Scientist: The target is 4-coumarate--CoA ligase from Mesangiospermae, possibly a single domain of it: MEVVREVYKHGSAHGARAAIRADQKSYSLVQLISSALDVHNILCRKHDGKDSSVNGAKGCGARIGIVAKPSPEFVAGIFGTWLSGGVAVPLALSYPEVELLHVMNDSDISMVLSTKEHHGIMESISTKCSTRYSLLPTVESIPPKIDAQEPLSSVVTSSVSSLMAEIDTLKKIKGDDPALILYTSGTTGKPKGVVHTHEGILSQVQILTEAWGYQSEDQFLHCLPLHHVHGLFNALFAPLYSGSVVEFLPKFSVRGVWQRWRESYPNDGSKNDEAITVFTGVPTVYTRLLQGCVDHQHFLPHS

The starting design is an 80-residue minibinder: MYIPVLVVVYTDDDGDTSRLEFSAAHFDADGRLIATSDELGVVTITVEDGRLVFRDEDDDVVDFADRIIHVQQRLSPAPR

Colleague: All structures and binding effects here are computed predictions rather than measurements.

Scientist: The first round changes the binder's V to T at position 7 and H to Y at position 26. What happens?

Colleague: Predicted affinity increases, and this becomes the template. Strand residue T7 rests against the target's W212, as valine did, while Y26 gains only a glancing contact with target S303. These small differences don't explain the gain.

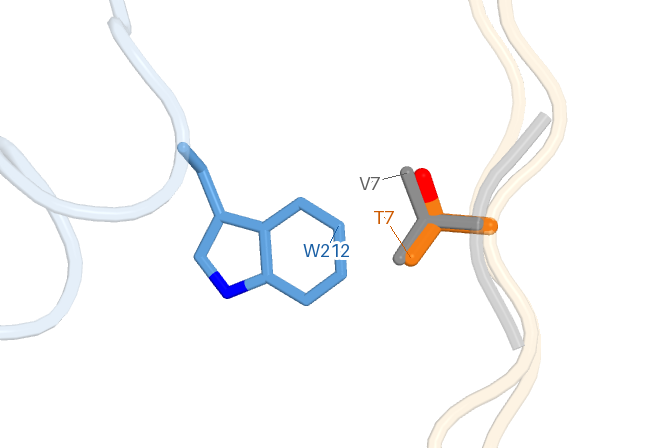
V to T at position 7 beside target W212, with the old side chain gray, the new one orange and target residues blue. Only one of the repeated predictions is pictured each time, with dashes for its possible hydrogen bonds; only those that persist from model to model count as bonds in the text.

Scientist: What about R to F at position 74 with S to A at position 76?

Colleague: The calculation strongly disfavors the pair. The binder's R74 forms a salt bridge with target D218 and hydrogen-bonds to the backbone of W212 and G213. Phenylalanine keeps only the contact with target V278. Loop position 76 grazes target Y265 either way, so the lost polar bonds are the likelier cause.

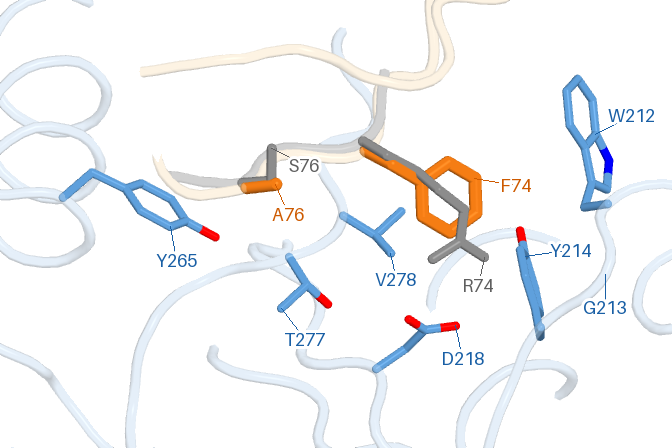
R to F at position 74 and S to A at position 76, near target D218 and Y265.

Scientist: And I to L at position 69, V to L at position 71 and R to F at position 74?

Colleague: That is a much poorer predicted binder, with no reliable placement on the target. All three changes lie in the binder strand that pairs with the target's backbone. Losing R74 is again a plausible cause, though it isn't isolated.

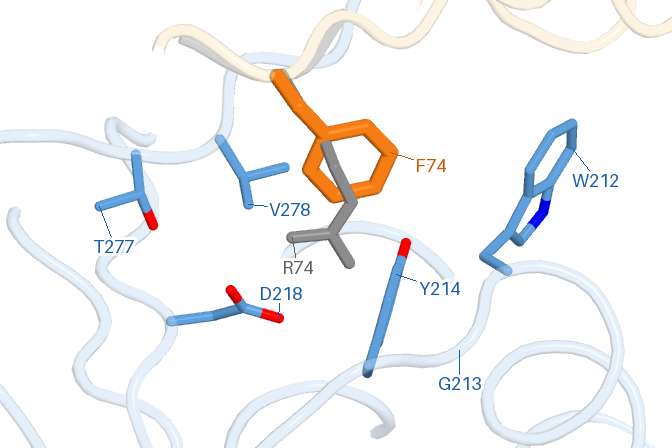
R to F at position 74, with target W212, G213 and D218.

Scientist: Next, A to E at position 29 and Q to N at position 72?

Colleague: Predicted affinity decreases, so the template stays. The shorter N72 still hydrogen-bonds to target Y214 and touches W212 and T280, but no longer reaches V278. In a binder loop, E29 trades alanine's contact with target H302 for a faint one with H298. Either loss could matter.

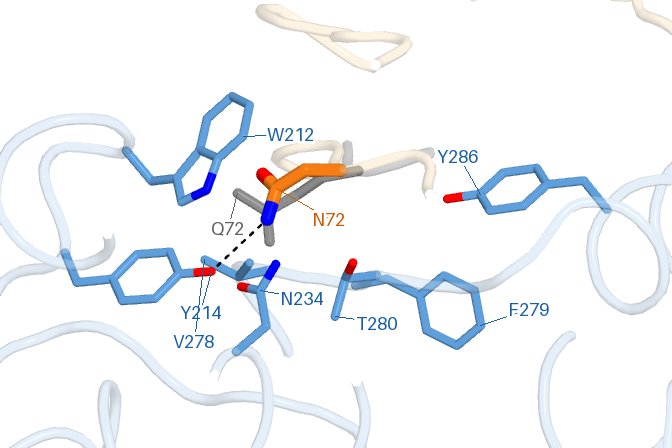
Q to N at position 72, among target W212, Y214, V278 and T280.

Scientist: How do H to M at position 70 and V to L at position 71 fare?

Colleague: They are predicted to boost binding, and both are carried forward. Histidine touched target H230, whereas the flexible methionine also reaches W212, N234 and T280. L71 loses a backbone hydrogen bond to target T280 but keeps the one to G281, and contacts P283 as well as Y286. Fuller nonpolar packing probably helps.

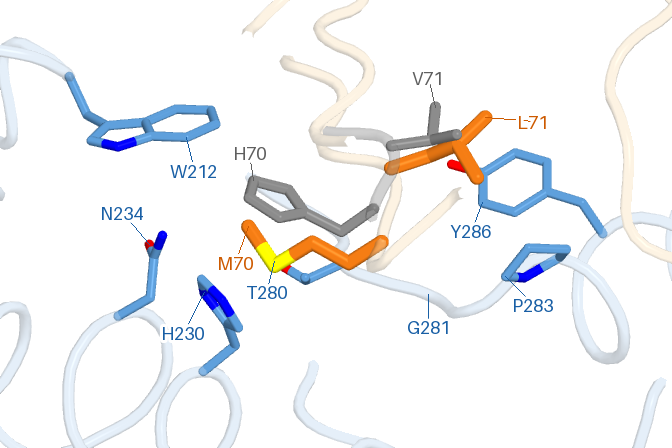
H to M at position 70 and V to L at position 71, with target W212, H230, P283 and Y286.

Scientist: Then I to V at position 68, plus S to A at position 76?

Colleague: The calculation favors this, making it the new template. Both loop positions keep their contacts, V68 against target P283 and A76 lightly against Y265. The binder's Q72 gains a hydrogen bond to target N234, but the reason for the improvement is unclear.

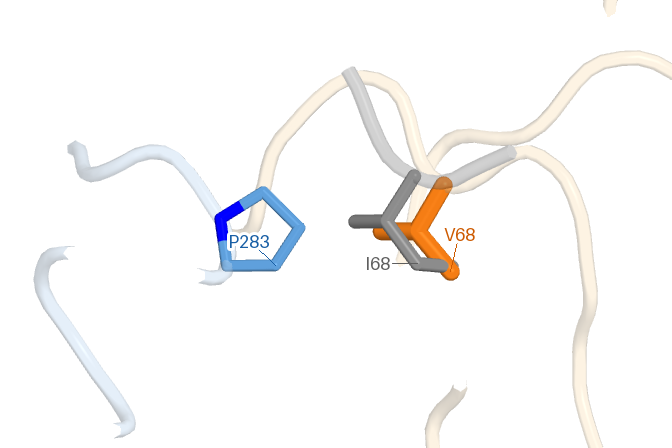
I to V at position 68, beside target P283.

Scientist: What comes of M to Y at position 70, L to I at position 75 and A to M at position 78?

Colleague: It's a better predicted binder, and all three enter the template. Y70 lies against target W212 and H230 and hydrogen-bonds to N234, which the binder's Q72 releases. A ring with a hydroxyl plausibly suits that mixed aromatic and polar patch. I75 loses target V278 but keeps W261, Y265 and T277, and M78 makes no lasting contact. No single change can take the credit.

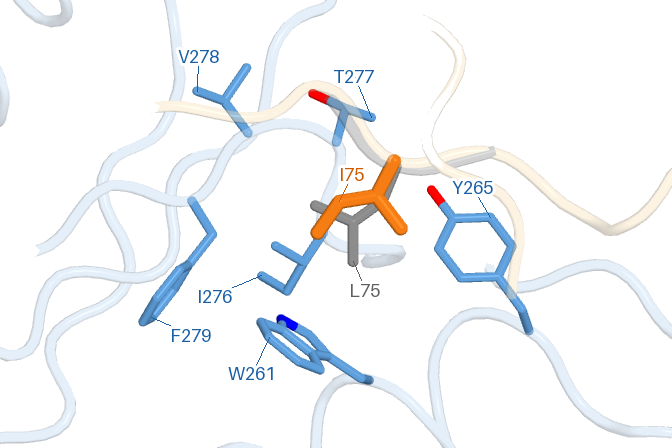
L to I at position 75, with target W261, Y265, T277 and V278.

Scientist: Suppose we change L to T at position 52 and L to G at position 71?

Colleague: Predicted affinity decreases sharply, and no dependable complex emerges. In the template, both leucines cover target Y286, and L52 also meets P283. Smaller replacements probably leave that surface exposed, and glycine may loosen the pairing strand.

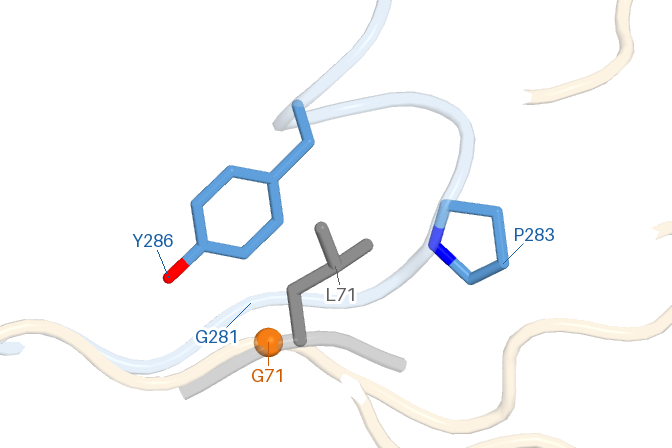
L to G at position 71, near target G281, P283 and Y286.

Scientist: And Q to E at position 72 with Q to V at position 73?

Colleague: This is predicted to diminish binding greatly. E72 retains glutamine's contacts, including the hydrogen bond to target Y214, but adds a charge. V73 still pairs with the backbone of target F279, yet loses contact with W261 and Y286, including the hydrogen bond to the latter. Valine seems too short, though the charge may also cost something.

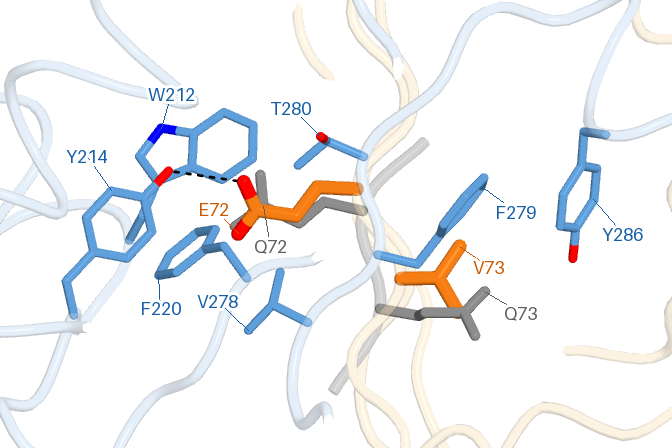
Q to E at position 72 and Q to V at position 73, with target Y214, F279 and Y286.

Scientist: How about D to F at position 28 and Q to E at position 73?

Colleague: Predicted affinity is essentially unchanged, and the template stands. Glutamate has glutamine's reach and can also accept a hydrogen bond, which fits its keeping the same contacts with target W261, F279 and Y286. F28 gains contact with target P301, while the binder's Y70 loses its bond to N234.

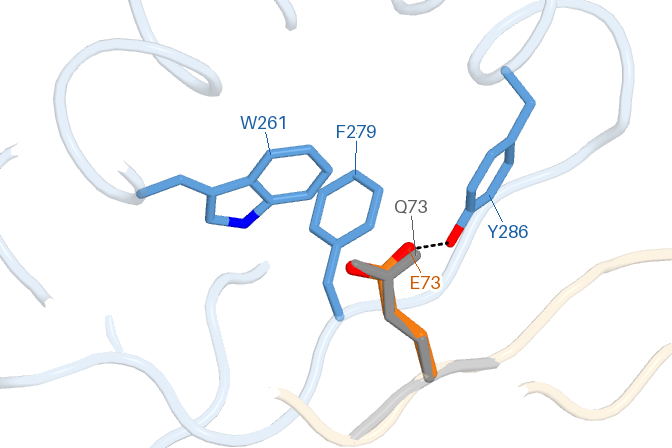
Q to E at position 73, among target W261, F279 and Y286.

Scientist: What follows from L to I at position 52 and L to R at position 71?

Colleague: The pair is heavily disfavored by the calculation, which finds no trustworthy bound arrangement. Arginine brings a charge to where leucine covered target Y286, a likely mismatch, though the different branching of I52 could contribute.

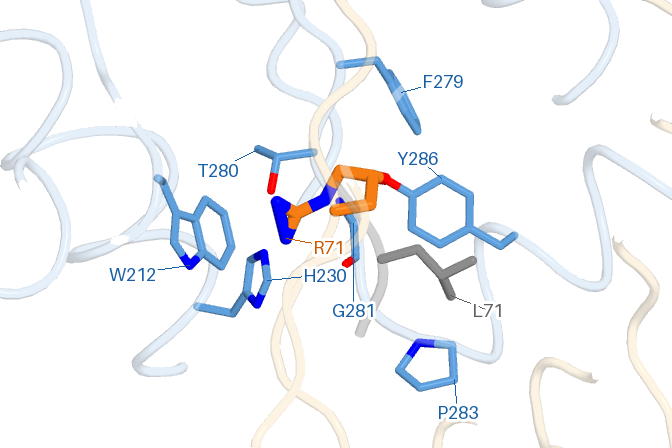
L to R at position 71, near target P283 and Y286.

Scientist: And L to Y at position 71 with Q to S at position 73?

Colleague: It's a far poorer predicted binder. Y71 touches target V282 and P283 in addition to Y286, but loses the backbone bond to T280. S73 keeps only its backbone pairing with target F279. As with valine, a short side chain here gives up W261 and Y286, so tyrosine may not be to blame.

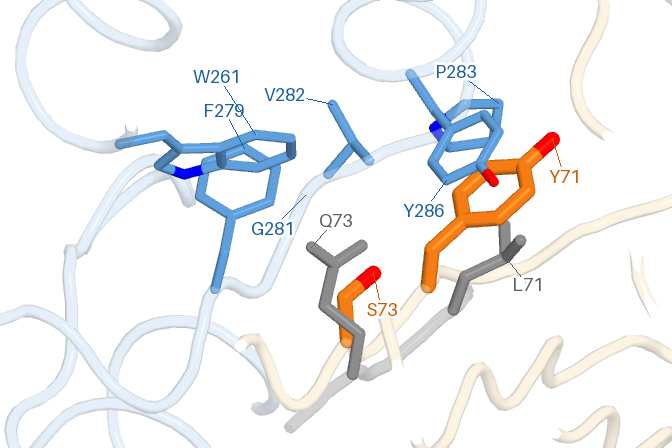
L to Y at position 71 and Q to S at position 73, with target W261, P283 and Y286.

Scientist: What of Q to F at position 73, R to K at position 74 and I to M at position 75?

Colleague: Predicted affinity decreases steeply, and the binder's position becomes uncertain. Phenylalanine cannot make glutamine's hydrogen bond to target Y286, lysine offers fewer bonding groups than arginine, and methionine reshapes the side chain facing target W261 and Y265. Their effects can't be separated.

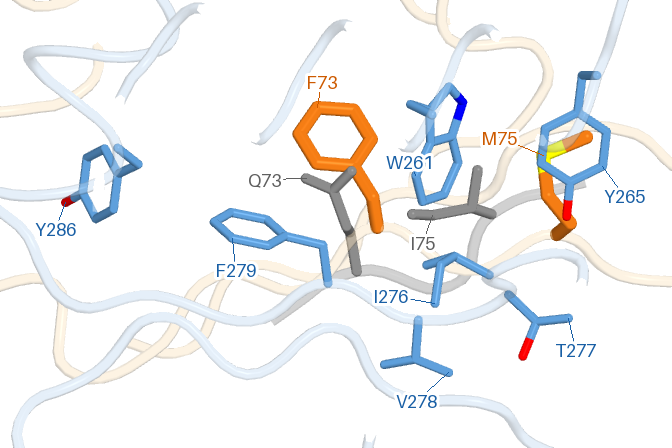
Q to F at position 73 and I to M at position 75, near target W261, Y265 and Y286.

Scientist: Now I to V at position 75 and P to L at position 77?

Colleague: These are predicted to diminish binding. The smaller V75 loses target W261 and its backbone hydrogen bond to Y265, though it still pairs with T277. L77 gives up proline's contact with Y265. This end of the strand appears less well anchored.

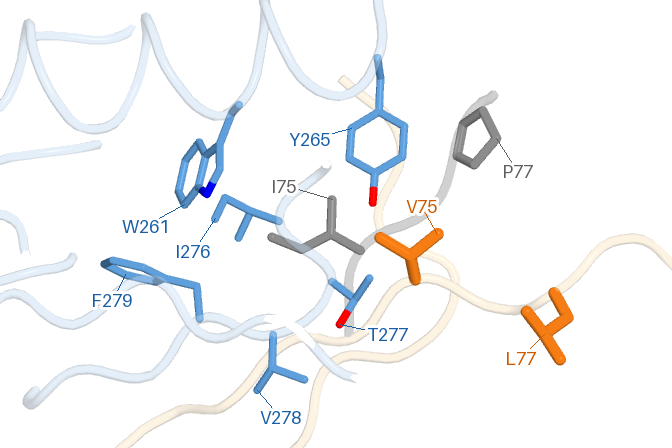
I to V at position 75 and P to L at position 77, with target W261 and Y265.

Scientist: And L to F at position 33 with R to F at position 80?

Colleague: The calculation disfavors them by a wide margin. F33 presses against target Y286 and L290, where leucine only brushed L290, but the binder's Q73 loses its packing against F279 and Y286. The larger ring may crowd that area. At the binder's tail, F80 loses a faint contact with target N267.

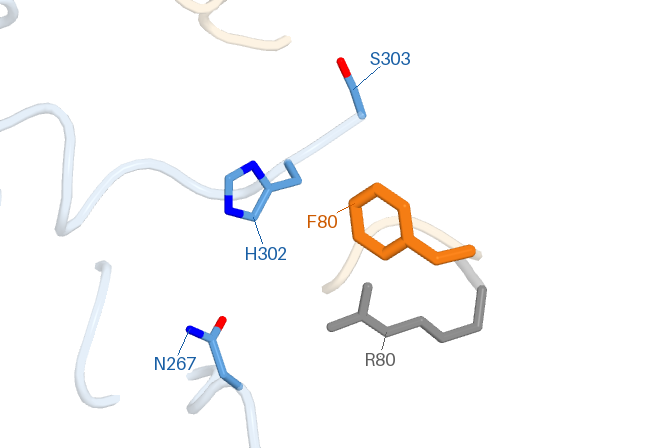
R to F at position 80, near target N267, H302 and S303.

Scientist: Which design comes out best overall?

Colleague: The template from round seven, a far better predicted binder than the start, with a confidently modelled interface: MYIPVLTVVYTDDDGDTSRLEFSAAYFDADGRLIATSDELGVVTITVEDGRLVFRDEDDDVVDFADRVIYLQQRIAPMPR

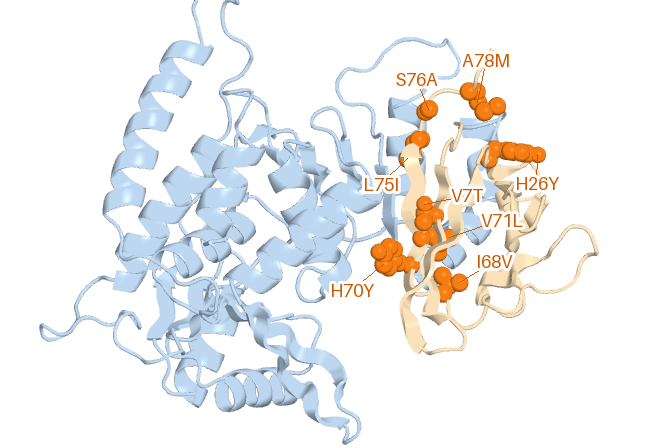
The final complex, with the target pale blue, the binder pale orange and side chains that differ from the start as orange spheres.

Scientist: So what does this target want from a binder?

Colleague: The predictions favor a binder strand, positions 70 to 75, paired with the target's backbone from T277 to G281. They favor tyrosine at 70 against target W212 and H230, leucine at 71 over Y286, and glutamine at 72 bonding to Y214. Position 73 suits glutamine or glutamate reaching target Y286, 74 suits arginine for D218 and the nearby backbone, and 75 suits isoleucine or leucine against W261 and Y265. Around that strand, the binder's F27, V47 and L52 cover the target helices, while T7 and V9 meet W212.

The calculations argue against replacing R74, shortening 72, 73 or 75, putting glycine or arginine at 71, and adding bulk at 33. Those changes all came with others, so each warning remains an inference.